Editing a minibinder against a Bacillota nitroreductase domain-containing protein

A methionine sits in the midst of the site on the target, a nitroreductase domain-containing protein from Bacillota. Its helix lies beside a strand that pairs with the third strand of a 65-residue minibinder. All structures here, and every gain, loss or tie, are computed estimates rather than measurements.

Target sequence: MKEELAHAAGEQMWIAEAPVVIACCADISWDLLGLPEDDFGLIVNKLRFSEEFIEYLNKYPNRKSVKTLLANPTPLIPAEHMYLVAVSHGLSACFIGFLDVEKANRILRLPENMVCLFLLPVGYPKDDTAPKEKKSAKEITFCETWKG

Starting binder: HIRVKVEDDDDDDDAPIKVEVFNKDDDAVVIITAKPPFSFNYVVTLDPEKDDDGDLTITIKVIKV

Here is the predicted structure of the unmutated complex.
Amino acid sequence: MKEELAHAAGEQMWIAEAPVVIACCADISWDLLGLPEDDFGLIVNKLRFSEEFIEYLNKYPNRKSVKTLLANPTPLIPAEHMYLVAVSHGLSACFIGFLDVEKANRILRLPENMVCLFLLPVGYPKDDTAPKEKKSAKEITFCETWKG
Amino acid sequence: HIRVKVEDDDDDDDAPIKVEVFNKDDDAVVIITAKPPFSFNYVVTLDPEKDDDGDLTITIKVIKV
Repeated sequence: MKEELAHAAGEQMWIAEAPVVIACCADISWDLLGLPEDDFGLIVNKLRFSEEFIEYLNKYPNRKSVKTLLANPTPLIPAEHMYLVAVSHGLSACFIGFLDVEKANRILRLPENMVCLFLLPVGYPKDDTAPKEKKSAKEITFCETWKG
Repeated sequence: HIRVKVEDDDDDDDAPIKVEVFNKDDDAVVIITAKPPFSFNYVVTLDPEKDDDGDLTITIKVIKV
């Protein structure tokens, strides 16, 4: 399973070397389409985006794609909790967003209402012979941020 | 050996975060599923513990704060 997930992550085979791989998934059993006008989630999304754009998304026929896109940030909150706690215990972790989502969903045998959006490999840092890992927190942040 | 377990001792139907663990040999795949409206009232933690044999157990908890 870990090896297959590494293939789905653009052949990043070092993912399979981690003893734990966390698949960060979202439940997409909801849809903004068809909600009542006083639904809080609908109101929030119309406020955060234009009402015109929400209407456009509700007309788009592939509902799974729309829900997957809107759910993209949802698993990041619990994943960031785990990332920070792992680092605080001296573990090593890295977020992986370069992922073929359809392949990951099939590998994990997820039901239709779930999608895997990120991977979070977790393991012990390479101990005494991997000096780049001792600077990993900085390097991980650099990899996930714009240069500058 | 590393083992992962979930310390969630009830079947909370309303929990916005669910955890499922697949342990095989020395490997683990953990599925974390979040559902909107996810609540900032929940934290997911890791608690690594070594047992007497030196094996590492990682306990994942979903905590309402």

Edits always refer to the binder, and each round is compared with the working design, the best up to that point.

Round 1 makes I2V+F22K+I32L+T45E. In the pairing strand, I32 touches target I22, P78 and M82; I2 meets target P19, T45 grazes V85, and F22 has no steady partner. Predicted affinity rises, and all four edits are kept. L32 retains the strand pairing and rests on target P78 and A79, E45 settles against V85, and K22 reaches M1 and hydrogen-bonds to the L108 backbone. Any of these could contribute.

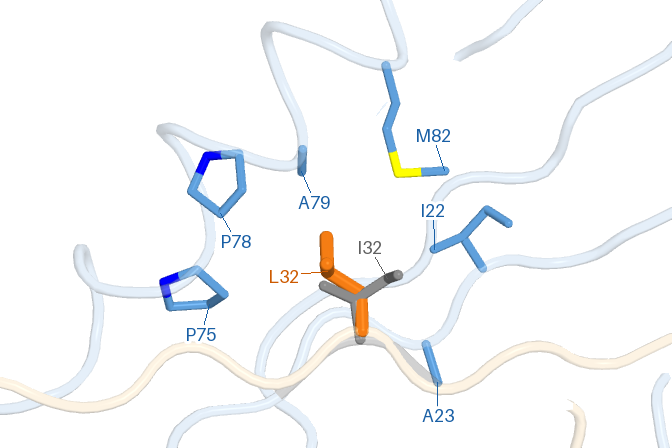
I32L near target I22, P78, A79 and M82, with the old side chain gray, the new one orange and target residues blue. Each close-up shows one of several predicted models, with close polar atoms joined by dashes; the description keeps to bonds found in a majority of the models.

Round 2 tries D25E+F40I+E45R, where D25 grazes target P19, F40 touches I77 and E45 touches V85. The variant comes out behind in the prediction. I40 loses target I77 and R45 only skims V85, so reduced helix coverage may be responsible.

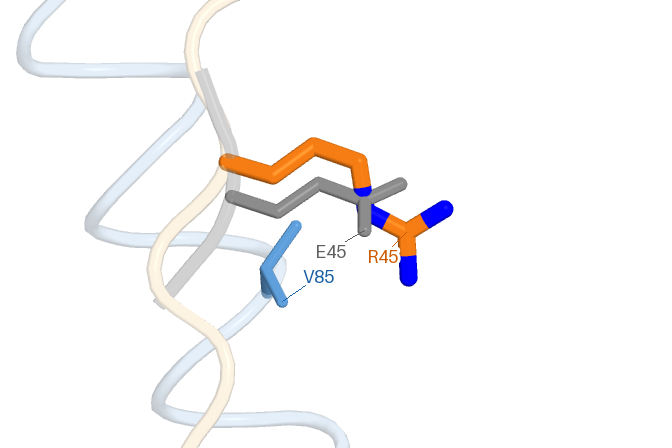
E45R beside target V85.

Round 3 brings D26E+L46E+L56V+I60Q. L46 and I60 both touch target M82, L56 meets P19 and Y124, and D26 hydrogen-bonds to K2. Predicted affinity falls sharply, and the binder can no longer be placed reliably. Charged and polar groups probably suit the greasy surface around target M82 poorly.

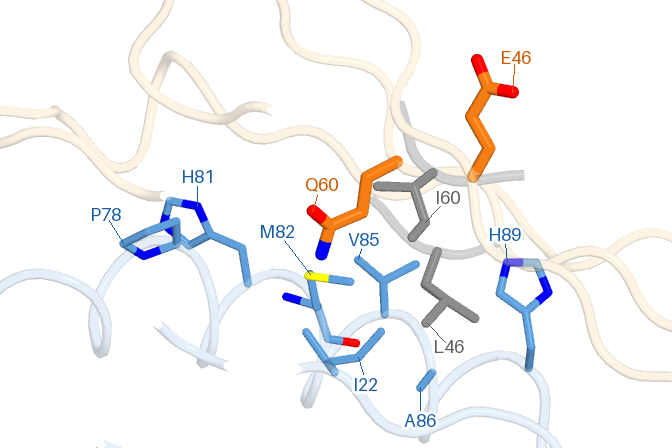
L46E+I60Q laid onto the earlier design's pose, near target I22, M82 and V85.

In round 4, I17M+D47H+P48Y alters residues that touch target P78, graze H89, and rest on H89 and L91, respectively. Predicted affinity falls. M17 and H47 keep similar contacts, while Y48 trades target H89 for V122, including a backbone hydrogen bond. The compact proline may fit better.

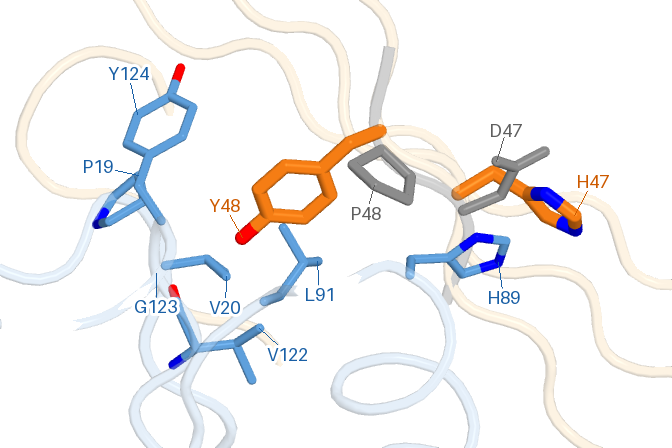
P48Y+D47H near target H89, L91 and V122.

Round 5 makes I31V+L32Q+Y42V+I58V. I31 touches target C25, L32 meets P78 and A79, Y42 grazes H81, and I58 meets V20. The variant comes out far behind in the prediction, with no dependable placement. A polar glutamine in a nonpolar niche is a plausible cause, though three other side chains also shrink.

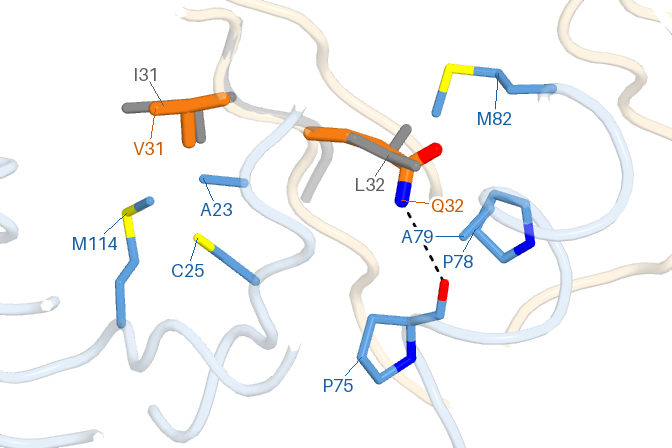
L32Q+I31V near target C25, P78 and A79.

Round 6 tests P36L+E45L+D47Y, at positions touching target W30, V85 and, faintly, H89. Predicted affinity holds level, and the working design stays. L36 adds target T74 and Y47 leans on H89, but binder A34 and F38 lose helix contacts, perhaps cancelling the gains.

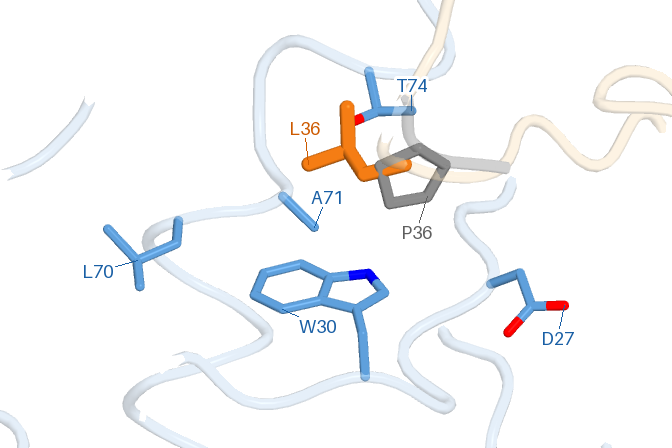
P36L near target W30 and T74.

Round 7 introduces N23S+D27E+L32F+E45M. Binder N23 and D27 touch target M1, with D27 hydrogen-bonding to the M1 and K2 backbone; L32 meets P78 and A79, and E45 meets V85. Predicted affinity falls steeply. F32 adds target I22, C24, P75 and M82, but the loop's hydrogen bonds to the target's N-terminus vanish. That loss, or crowding by the ring, may outweigh the added contact.

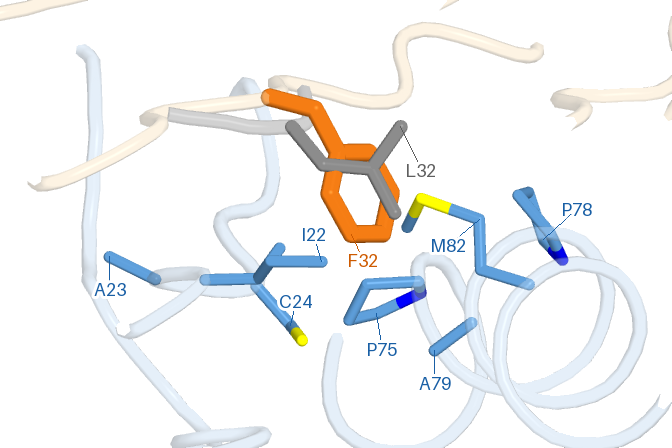
L32F among target I22, C24, P78 and M82.

Round 8 makes D13E+F40W. D13 has no steady partner, and F40 lies against target I77. The prediction is essentially a tie, so neither edit is kept. W40 also touches I77 while binder F38 loses its contacts, leaving no evident advantage.

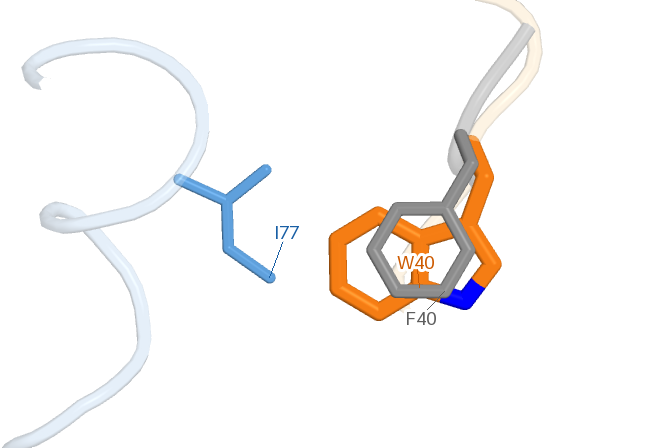
F40W beside target I77.

Round 9 tries D8S+F40W+D47V. D8 makes no lasting contact, F40 touches target I77, and D47 grazes H89. This variant comes out ahead in the prediction and becomes the working design. W40 now also touches target T74 and hydrogen-bonds to its backbone, and binder I31 gains L108 and L110. Since F40W brought no gain in round 8, removing the two aspartates may matter, alone or together with the tryptophan.

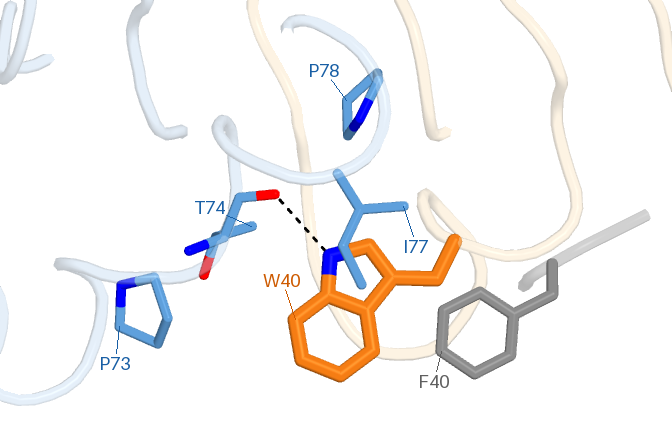
F40W near target T74 and I77.

Round 10 applies P36G+F38K. Loop residue P36 rests on target W30 and T74, while F38 now lacks a steady partner. Predicted affinity rises, and both edits carry forward. G36 only skims T74 and K38 has no steady contact, but binder K35 gains a hydrogen bond to target S29. A more flexible loop could help, as could replacing an unengaged aromatic ring.

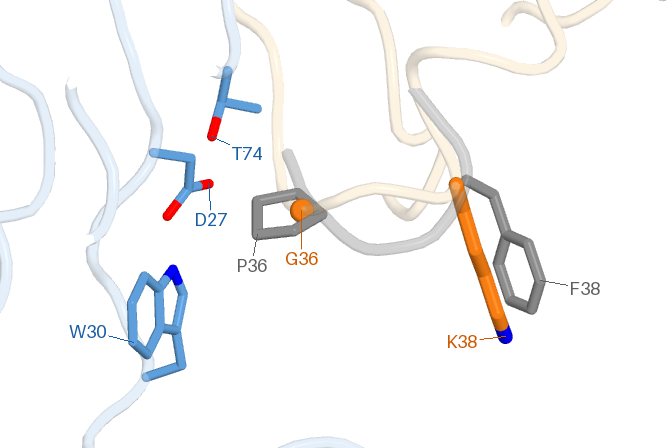
P36G+F38K near target D27, W30 and T74.

Round 11 makes V29F+A34N+K35R+L56E. V29 touches target M1 and L5, A34 meets T74 and P75, K35 engages D27 and S29, and L56 meets P19 and Y124. The result is far behind in the prediction. F29 reaches more of the target, but N34 loses P75, R35 loses the S29 bond, and E56 loses P19. Extra bulk along the pairing strand, or charge at 56, may be costly.

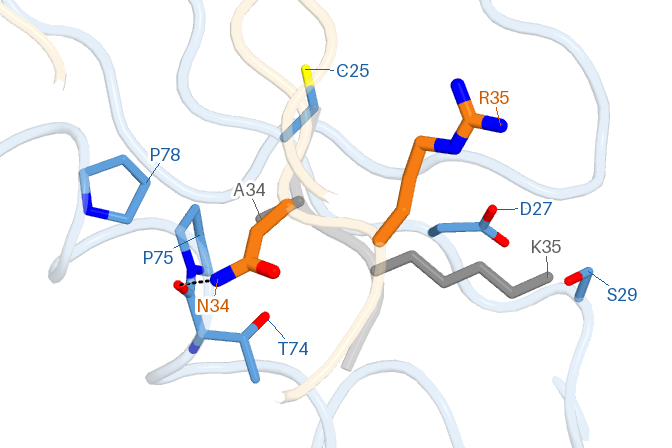
A34N+K35R near target D27, S29, T74 and P75.

In round 12, E20K+S39V replaces one residue without steady contact and one grazing target T74. Predicted affinity is about unchanged, and the edits are dropped. V39 rests on target T74 and I77 while W40 loses T74, apparently an even exchange.

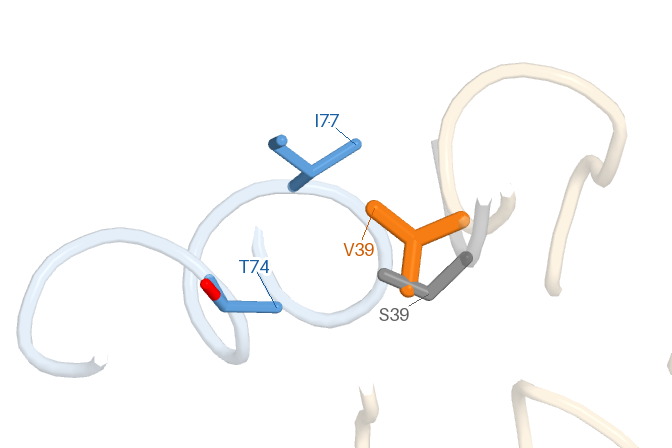
S39V beside target T74 and I77.

Round 13 tests V29L+L46N. V29 touches target M1 and L5, and L46 sits among I22, M82 and V122. Predicted affinity falls by a wide margin. L29 gains contacts, although the binder's hold on the target's N-terminus loosens. N46 hydrogen-bonds to the target M82 backbone but leaves I22 and V122. Together with round 3, this suggests that position 46 needs a hydrophobic side chain.

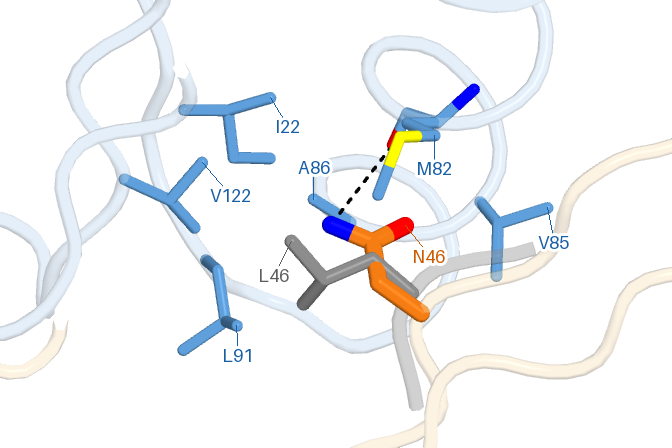
L46N among target I22, M82 and V122.

Round 14 brings I17H+S39A+V44A+P48E. I17 and V44 touch target P78, S39 grazes T74, and P48 meets H89 and L91. The variant comes out far behind in the prediction. H17, A44 and the unedited L32 all lose target P78, and E48 trades H89 for Y124. Uncovering that helix proline probably contributes.

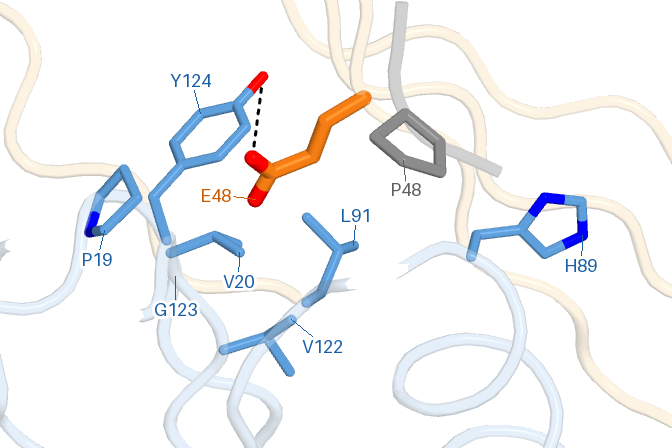
P48E near target H89, L91 and Y124.

Round 15 makes D11E+S39V, with D11 lacking a steady partner and S39 skimming target T74. Predicted affinity falls. V39 again meets T74 and I77, and W40 loses its hydrogen bond. The contacts do not explain the difference from round 12.

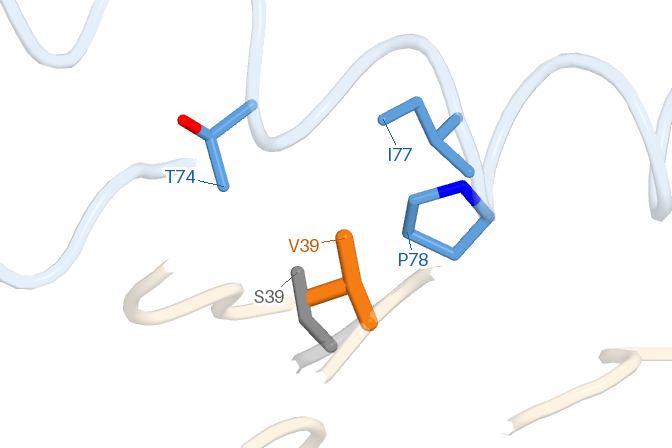
S39V near target T74, I77 and P78.

Round 16 tries V29I+L56F. V29 lies on target M1 and L5, and L56 on P19 and Y124. The pair comes out behind in the prediction. I29 swaps target L5 for K2, F56 shifts to P125, and binder D27 exchanges its bonds to the target backbone for a salt bridge with K2. The larger side chains may displace their neighbors.

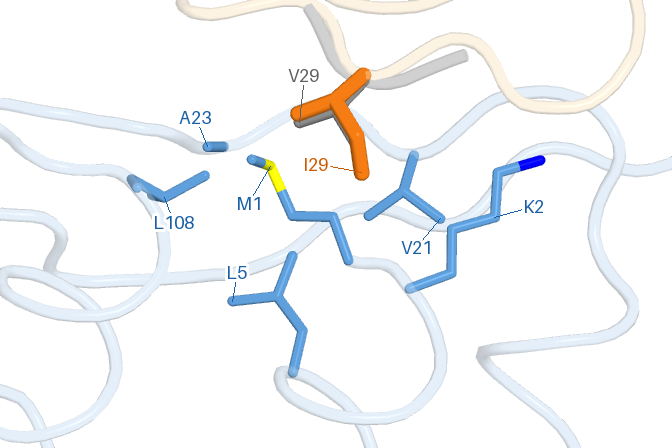
V29I near target M1, K2 and L5.

Round 17 introduces D27A+E45D+L46F+I58F. Binder D27 bonds to target M1 and K2, E45 touches V85, L46 meets I22, M82 and V122, and I58 grazes V20. Predicted affinity falls sharply. Both rings reach target V20 and L91, and D45 bonds to H89, but A27 loses the N-terminus and binder V44 loses its backbone bond with M82. The rings may push the binder's sheet away from the helix.

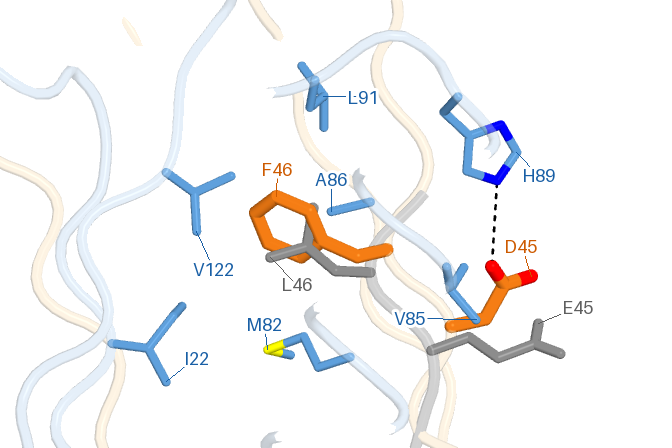
L46F+E45D near target M82, V85, H89 and L91.

Round 18 makes N23Q+S39V+K50L. N23 now has no steady partner, S39 grazes target T74, and K50 touches Y124. The prediction is about even, so the working design stands. L50 keeps Y124, suggesting that charge is dispensable there, and V39 again gains contact as W40 loses its hydrogen bond.

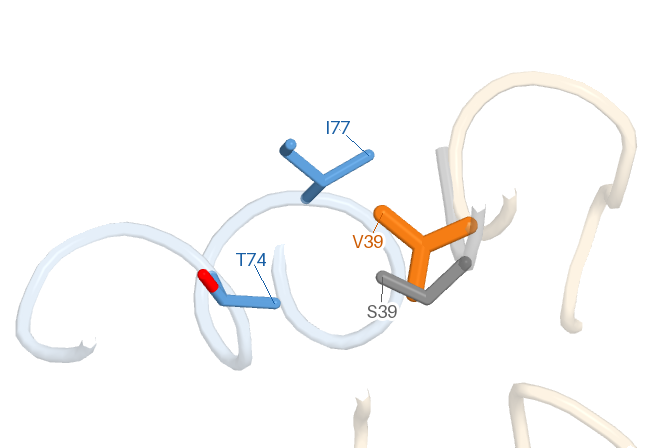
S39V alongside target T74 and I77.

Round 19 tests L56I+I60V, where L56 touches target P19 and Y124 and I60 touches M82. Predicted affinity falls. I56 loses P19 and V60 scarcely reaches M82, so even conservative changes in shape and length appear to matter.

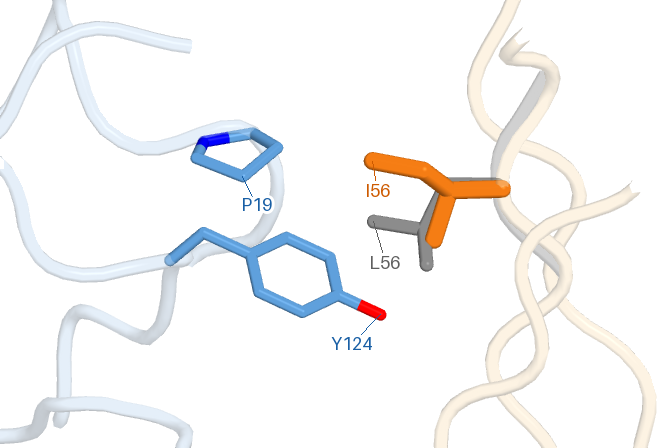
L56I near target P19 and Y124.

The best design is that of round 10, carrying I2V+D8S+F22K+I32L+P36G+F38K+F40W+T45E+D47V. It comes out far ahead of the start in the prediction, with a confidently modelled interface.

Final binder: HVRVKVESDDDDDDAPIKVEVKNKDDDAVVILTAKGPKSWNYVVELVPEKDDDGDLTITIKVIKV

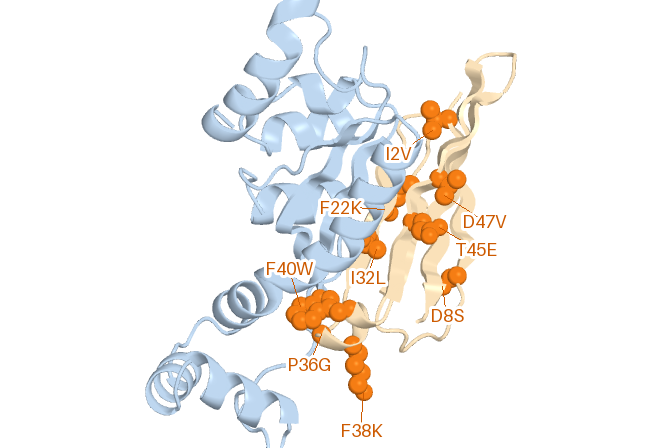
The final complex, with the target pale blue, the binder pale orange and side chains that differ from the start as orange spheres.

The predictions favor a binder whose residues 28 to 34 pair, backbone to backbone, with target V21 to D27, using modest nonpolar side chains such as V29, L32 and A34. They favor aliphatic residues at binder 17, 44, 46 and 60 over target P78 and M82, proline at 48, and leucine at 56 against P19 and Y124. Around this core, binder D27, K35 and W40 supply hydrogen bonds to the target's N-terminus, S29 and T74, and glycine at 36 with lysine at 38 is preferred. Because every round combines edits, these preferences for single positions are inferences. The predictions argue against polar groups at 32 or 46, shortened side chains over the helix, and aromatic rings at 29, 32, 46 or 56, even where they add contacts.